# Nanobody swaps against ATP phosphoribosyltransferase

The target is ATP phosphoribosyltransferase from Agaricomycetes.

Target sequence: MMQRFKLVFFAPVSATQPVLQHLFTTFPQHVGRIGAYGGCAFVSRGTGQFTPQAGAQPAIGTVGVPERVEEDRVEVLVRGEVRRVLEELKKIHPYEEVAYDVYRLEEL

Starting nanobody, numbered sequentially along the chain: QVQLVESGGGLVQAGGSLRLSCAASGSISDAKIVGWYRQAPGKQRELVAAIFKLGQLAYADSVKGRFTLSRDNAKNTVYLQMNSLKPEDTAVYYCNVKYDSSYWGQGTQVTVSS

Here is the predicted structure of the unmutated complex.
């Protein structure tokens, strides 16, 4: 029926729940729905890292200097509509550049 | 286009308080995110406090219980009350209003001396 995806994205710890609630509210049948359960997600706390490169906006650190930040890794099931979900994620996310990955899931 | 002007920054001793204000040239009631970020020299800009479109408040763990975000939609103004300030709160504070795109103020310096 609808294709299933695992959406993985990263958010600052304080924004994880607001972002998730927005996605659940906007896409109640497509995001985080597993059988009779809504609002389903898995959240892991961790340390994200990156080193800004030439051309990066200066407001995100110093070029060449490694950055480490505490953040959440969020996993959520998406059933169809994944492009619309990603568009909305980018608009509600507190960062300008949103780290995310989408995995297509097998139907077994 | 929305212009944002921050005010209220300055130098304060540890334990002190400051109130930041951000006046927007347009309506903030329809924004997806309204709030404050900060950036210390050489660090990534980080979210300090925000109101999300559905009314949810987010505060960085390092400021919870000390900072209070509020807004006045009639005046298109966002406030950050910062109490019990610590040296690690020293940063440039930026107001942010995000619709589909983000709008940023020029920043206001907050310096907390020990």
């Amino acid at each position: 029926m609808m294709q299933r995806f695992k959406l993985v994205f990263f958010a600052p710890v304080s924004a994880t729940q607001p972002v998730l609630q927005h996605l659940f509210t906007t896409f109640p049948q497509h995001v985080g729905r597993i059988g009779a359960y809504g609002g389903c997600a898995f959240v892991s706390r961790g340390t994200g890292q990156f080193t800004p490169q030439a051309g990066a906006q200066p407001a995100i650190g110093t070029v060449g200097v490694p950055e480490r930040v505490e953040e959440d890794r969020v996993e959520v099931l998406v059933r169809g509509e994944v492009r619309r979900v990603l568009e909305e994620l980018k608009k509600i996310h507190p960062y300008e550049e949103v780290a995310y990955d989408v995995y297509r899931l097998e139907e077994l | 286009q929305v212009q944002l002007v921050e005010s209220g920054g300055g130098l304060v001793q540890a334990g002190g308080s400051l109130r930041l204000s951000c006046a927007a040239s347009g309506s903030i009631s329809d924004a997806k995110i309204v709030g404050w970020y900060r950036q210390a020299p050489g660090k990534q800009r980080e979210l300090v406090a925000a109101i999300f479109k559905l009314g949810q408040l987010a505060y960085a763990d390092s400021v919870k219980g000390r900072f209070t975000l509020s807004r006045d939609n009639a005046k298109n103004t966002v406030y950050l009350q910062m109490n019990s300030l610590k040296p690690e709160d020293t940063a440039v504070y930026y107001c942010n209003v995000k619709y589909d795109s983000s709008y940023w103020g020029q920043g206001t310096q907050v310096t907390v001396s020990s």

Every structure and binding outcome here comes from computation, and none has been measured.

## Design 1: Y to G at position 99

Following the swap of Y to G at position 99, the complex is predicted to be far less stable than the starting one. In CDR3, the binder's Y99 only grazes target K91, yet with glycine the nanobody cannot be placed reliably. So slight a contact does not explain the loss, though glycine may loosen the loop. The starting nanobody remains the best design so far.

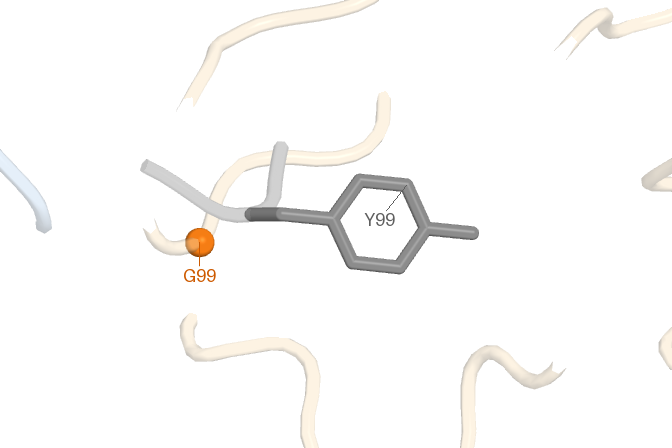
Y to G at position 99, with no target residue near enough to draw; close-ups show old side chains in gray, new ones in orange and target residues in blue. Throughout, dashed lines are the polar contacts of just the one model drawn; only those that persist from model to model count as bonds in the text.

## Design 2: I to L at position 33 and Q to R at position 56

With I to L at position 33 and Q to R at position 56, predicted binding falls sharply. Beforehand, CDR1 residue I33 rests against target I92 and P94, while CDR2 residue Q56 lies on target P18 and hydrogen bonds to its backbone. The variant has no dependable bound structure. Leucine branches differently and arginine adds length and charge, so either could be responsible. Neither is kept.

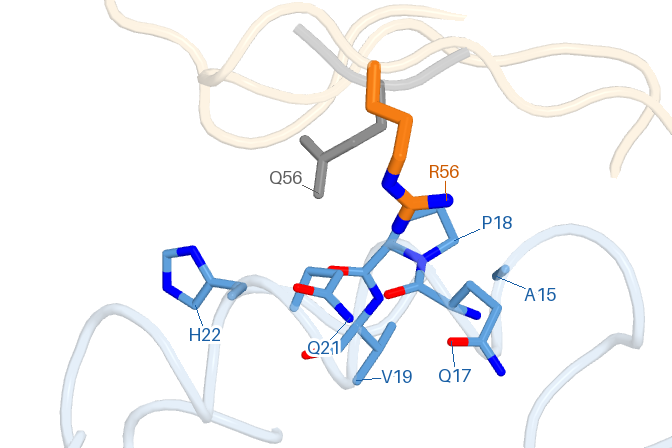
Q to R at position 56, overlaid on the earlier pose near target P18, Q21 and H22.

## Design 3: I to L at position 33 and K to R at position 98

Once I to L at position 33 and K to R at position 98 are made, the binder is expected to grip far more loosely than the best design so far. Its K98, in CDR3, hydrogen bonds to the backbone of target K90 and H93 and leans on K91. With I33, it holds the spot where a target helix gives way to a loop. No convincing complex emerges, and the effects of the swaps cannot be separated here. Both are dropped.

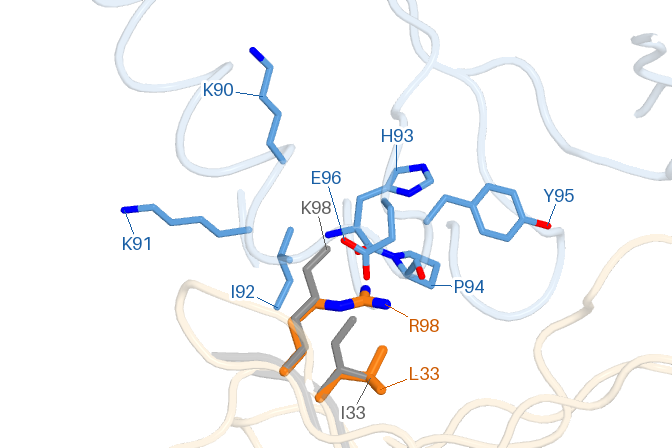
K to R at position 98 and I to L at position 33, overlaid on the earlier pose beside target K90 through E96.

## Design 4: F to R at position 52

Predicted affinity drops steeply with F to R at position 52. The ring of the binder's F52, in CDR2, covers target A15, P18 and I92, a nonpolar patch on the helices. Arginine brings a charge that these side chains cannot pair with, which may be why the binder no longer finds a settled position. F52 stays.

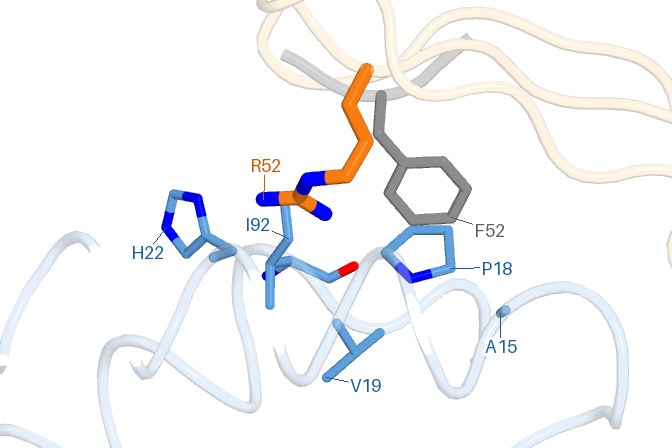
F to R at position 52, overlaid on the earlier pose near target A15, P18 and I92.

## Design 5: K to L at position 53 and Y to G at position 99

Applied together, K to L at position 53 and Y to G at position 99 yield a tighter predicted binder. In CDR2, K53 has no lasting contact, whereas L53 brushes target H22. G99, like the tyrosine, only skims target K91. Elsewhere, binder I33 gains contact with target H93 and framework W104 hydrogen bonds to target E96, while binder D100 stops packing against K91 but keeps their salt bridge.

Since G99 alone does badly, L53 appears to make the difference, perhaps by removing an unpaired charge near the interface, although it is not tested without G99. Both swaps are carried forward in the new best design so far.

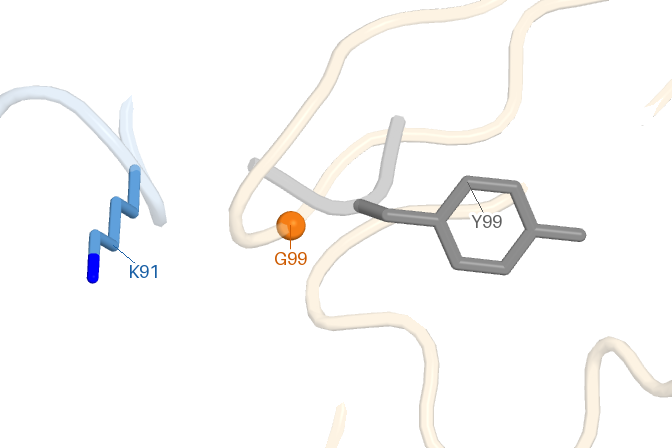
Y to G at position 99, next to target K91.

## Design 6: K to R at position 98

Following K to R at position 98, the modelled complex is much less stable than that of the best design so far. The binder's K98 by now hydrogen bonds to the backbone of target K90, H93 and Y95. Arginine preserves the charge but gives no trustworthy complex. Its broad, flat tip probably fits poorly where a compact amine nestles among backbone carbonyls, which could also account for design 3. K98 is retained.

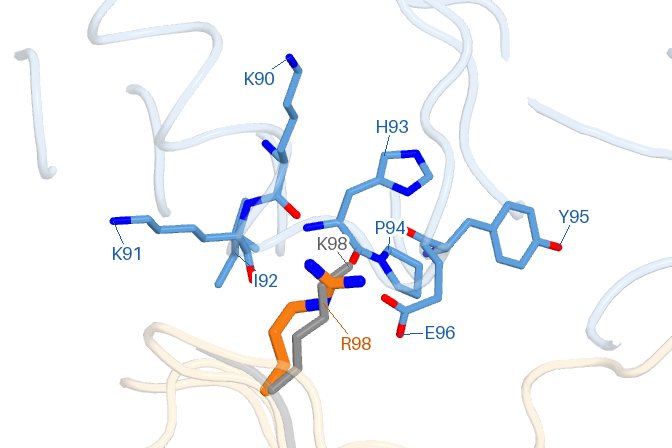
K to R at position 98, overlaid on the earlier pose beside target K90, H93 and Y95.

## Design 7: Q to S at position 56

With Q to S at position 56, predicted binding is about level with the best design so far. The binder's Q56 here simply rests on target P18. Serine keeps that contact and adds a hydrogen bond to target Q21, perhaps gaining little because water can satisfy the same groups. The swap is not adopted.

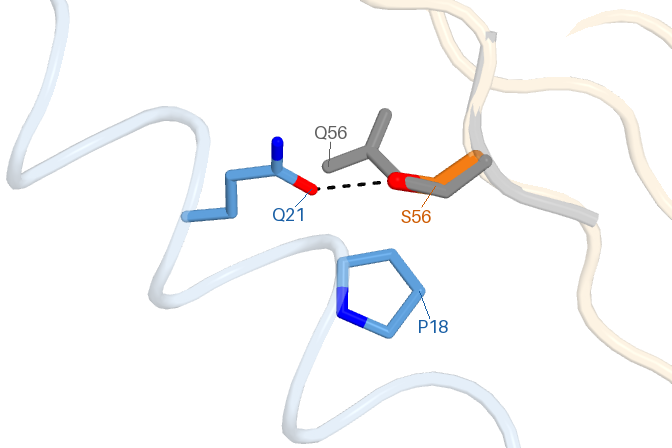
Q to S at position 56, with target P18 and Q21.

## Design 8: D to R at position 100

Once D to R at position 100 is made, the binder is expected to hold the target far more weakly. CDR3 residue D100 forms a salt bridge with target K91, and with arginine the binding mode becomes uncertain. Replacing an attraction with two neighboring positive charges is the likely cause. D100 stays.

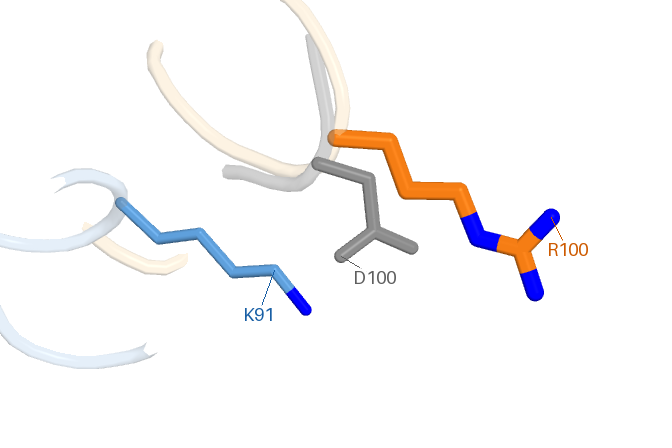
D to R at position 100, beside target K91.

## Design 9: K to E at position 32 and Q to S at position 56

Predicted affinity plunges for the variant with K to E at position 32 and Q to S at position 56. In CDR1, K32 makes a salt bridge with target E88 and lies along K91 and I92, while Q56 rests on target P18. The variant cannot be placed with confidence. Because S56 alone is neutral, suspicion falls on E32, which would repel E88. Both swaps are discarded.

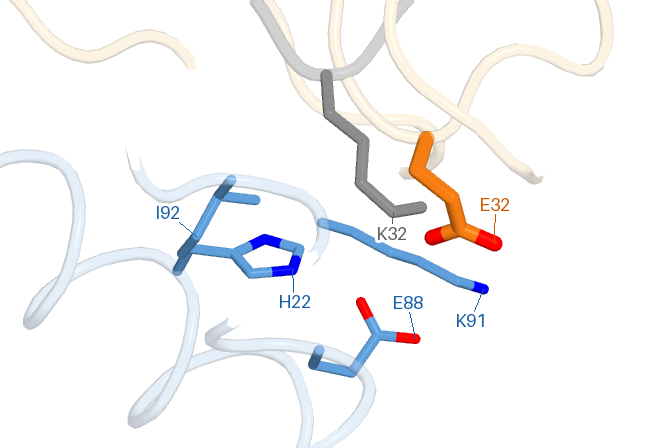
K to E at position 32, with target E88, K91 and I92.

## Design 10: A to N at position 58

Applied to this binder, A to N at position 58 yields much weaker predicted binding. The small methyl group of CDR2 residue A58 sits against target S14, on a helix. Asparagine leaves no well-defined complex, suggesting too little room for a larger side chain. A58 is kept.

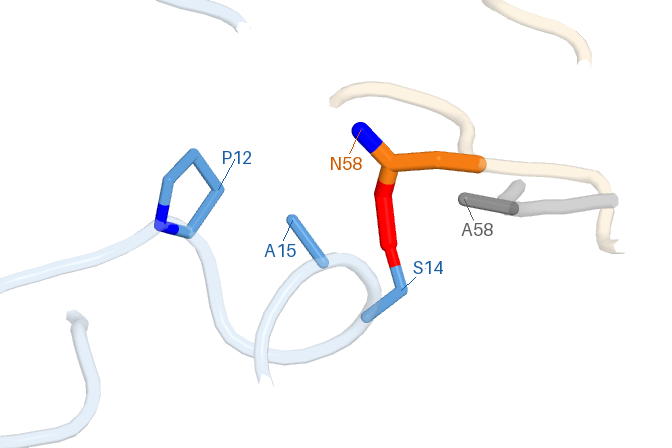
A to N at position 58, near target P12, S14 and A15.

## Design 11: K to H at position 32

Following K to H at position 32, the complex is predicted to be more stable. The binder's H32 trades the salt bridge with target E88 for a hydrogen bond and still lies against K91 and I92. Framework Q39 also gains a hydrogen bond to the backbone of target A59. Histidine, stiffer and usually neutral, may satisfy E88 without placing a positive charge beside K91. This becomes the best design so far.

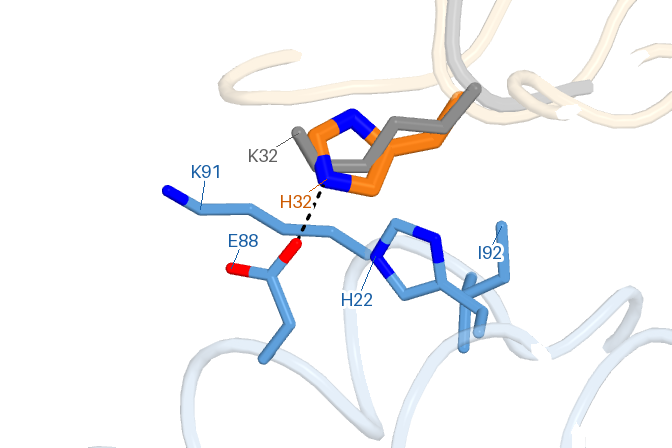
K to H at position 32, with target E88, K91 and I92.

## Design 12: F to L at position 52 and L to F at position 53

With F to L at position 52 and L to F at position 53, predicted binding is far below that of the best design so far. The exchange takes the binder's ring away from target A15, P18 and I92, and puts one where L53 now rests on target H22. No reliable arrangement results. Shape seems to matter beyond hydrophobicity, though neither swap can be singled out. Both are dropped.

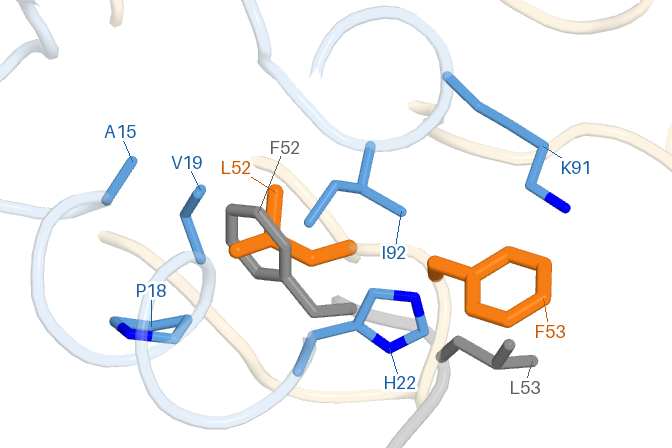
F to L at position 52 and L to F at position 53, near target A15, P18, H22 and I92.

## Design 13: A to L at position 58 and D to S at position 100

Once A to L at position 58 and D to S at position 100 are made, the modelled grip is much looser. Binder L58 reaches target A15 as well as S14, and S100 offers target K91 a hydrogen bond in place of the salt bridge. In the framework, Q44 gains contact with target G61, while Y37 stops packing against target P94. Extra bulk may shift the binder, the lost charge may weaken its hold, or both. Neither swap is kept.

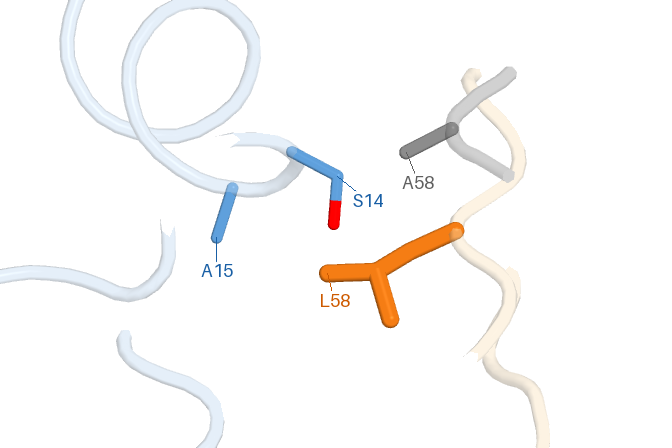
A to L at position 58, with target S14 and A15.

## Design 14: H to F at position 32

Predicted affinity goes down with H to F at position 32. The binder's F32 keeps contact with target K91 and I92 and adds H22, but it cannot hydrogen bond to E88. Binder Y37 also loses its packing against target P94. The added nonpolar contact apparently does not make up for these losses, and H32 stays.

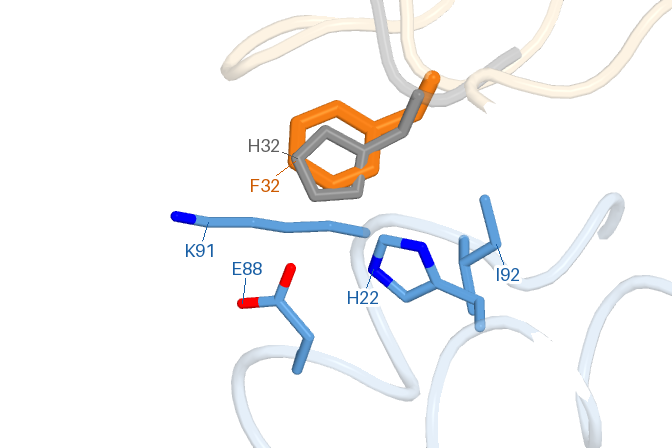
H to F at position 32, with target H22, E88, K91 and I92.

## Design 15: S to H at position 102

Applied to the best design so far, S to H at position 102 yields a far looser predicted binder. CDR3 residue S102 hydrogen bonds to target E96, whereas histidine only glances off P94 and E96. Binder H32 switches its hydrogen bond from target E88 to the K91 backbone, and L54 gains contact with target H22. Binder Y37 loses both its backbone hydrogen bond and its packing with target P94. The larger ring seems to nudge the whole interface out of place, and S102 is retained.

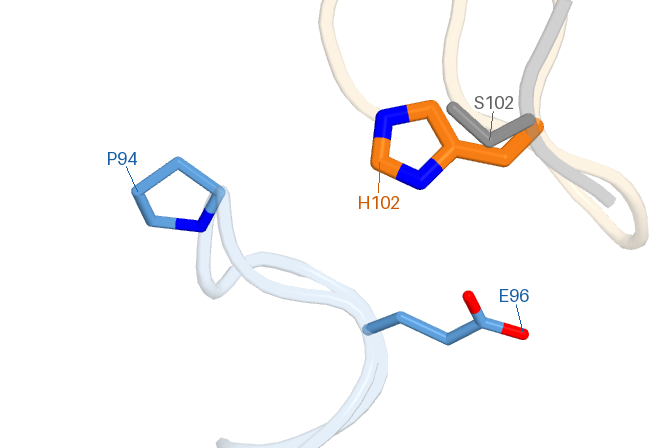
S to H at position 102, with the old binder overlaid on the new pose near target P94 and E96.

## Design 16: H to F at position 32 and K to L at position 98

Following H to F at position 32 and K to L at position 98, predicted stability of the complex falls drastically. Neither new side chain can hydrogen bond, as H32 does with target E88 and K98 with the target backbone. F32 alone does less harm and still gives a defined complex, which this variant lacks, so losing K98 probably adds substantial damage. Both swaps are discarded.

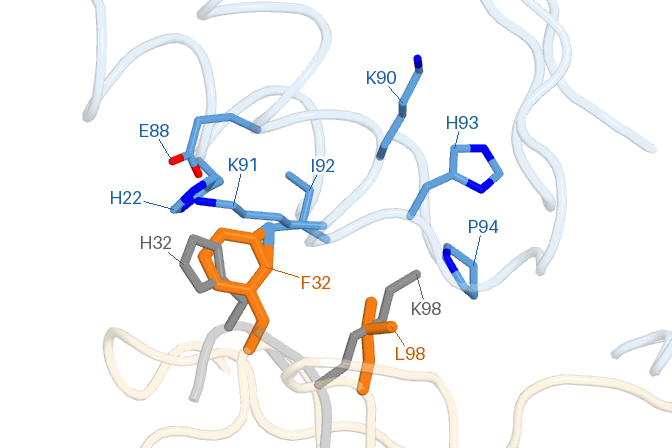
K to L at position 98 and H to F at position 32, near target E88, K90, K91 and H93.

## Design 17: F to Y at position 52

With F to Y at position 52, predicted binding declines sharply. The binder's Y52 touches target A15, P18 and I92 just as phenylalanine does, so the contacts do not explain the result. One possibility is that the hydroxyl is buried in this nonpolar patch without a partner. F52 stays.

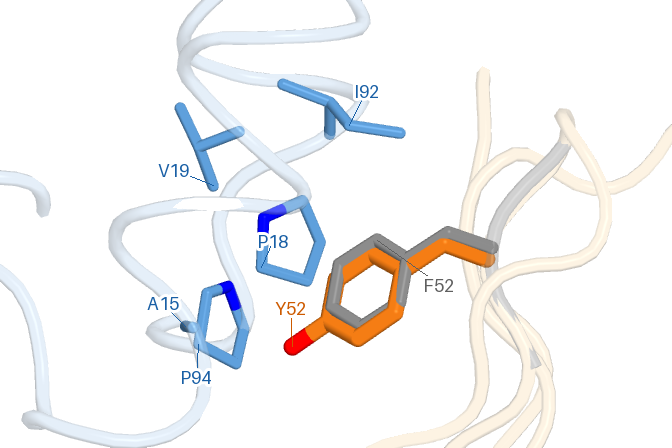
F to Y at position 52, with target A15, P18, V19, I92 and P94.

## Design 18: G to R at position 99

Once G to R at position 99 is made, the binder is expected to grip far more loosely than the best design so far. G99 just reaches target K91, while R99 makes no persistent contact. The salt bridge from binder D100 to K91 disappears, along with the contact of I33 with target H93 and the hydrogen bond of Q39 to target A59. Arginine may reshape CDR3 or compete for D100. The swap is not kept.

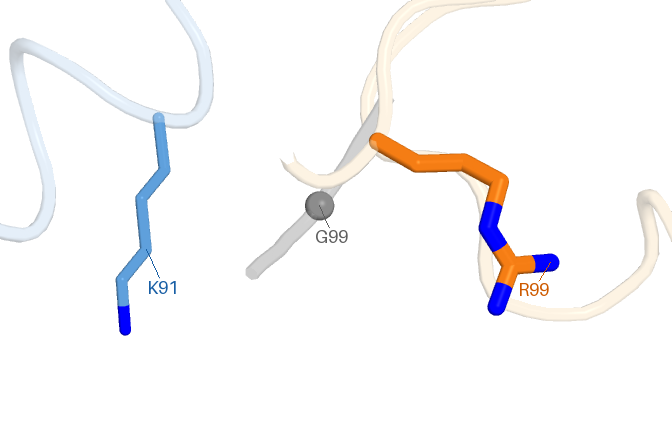
G to R at position 99, near target K91.

## What the predictions favor

The best overall is design 11, which carries K to H at position 32, K to L at position 53 and Y to G at position 99. It is predicted to bind far better than the starting nanobody, with a confidently modelled interface.

Final sequence: QVQLVESGGGLVQAGGSLRLSCAASGSISDAHIVGWYRQAPGKQRELVAAIFLLGQLAYADSVKGRFTLSRDNAKNTVYLQMNSLKPEDTAVYYCNVKGDSSYWGQGTQVTVSS

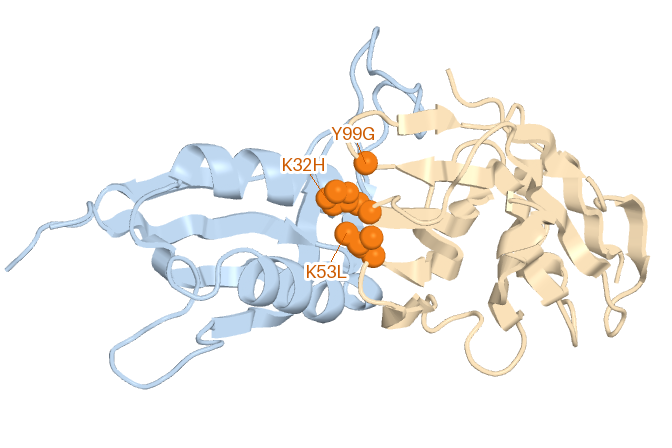
The whole final complex, with the target in pale blue, the binder in pale orange and the side chains that differ from the start as orange spheres.

Much of the interface centers on target E88 through E96. There the predictions favor lysine at binder position 98 to bond with the backbone, aspartate at 100 to pair with K91, and a small hydroxyl side chain at 102 for E96. Position 32 does best with a hydrogen bond donor for E88, histidine ahead of lysine. Binder I33, Y37 and L47 surround target P94 and W104 bonds to E96, though none of these is changed on its own.

Along the target helix from S14 to T25, the predictions favor phenylalanine at binder position 52, a small residue at 58, and leucine at 53 when paired with glycine at 99. Position 56 accepts glutamine or serine.

The changes to avoid are like charges facing target E88 or K91, charged or polar groups at binder position 52, added bulk at 58 or 102, and arginine at 98 or 99. Even swaps as conservative as K to R at position 98 and F to Y at position 52 are predicted to cost a great deal of binding.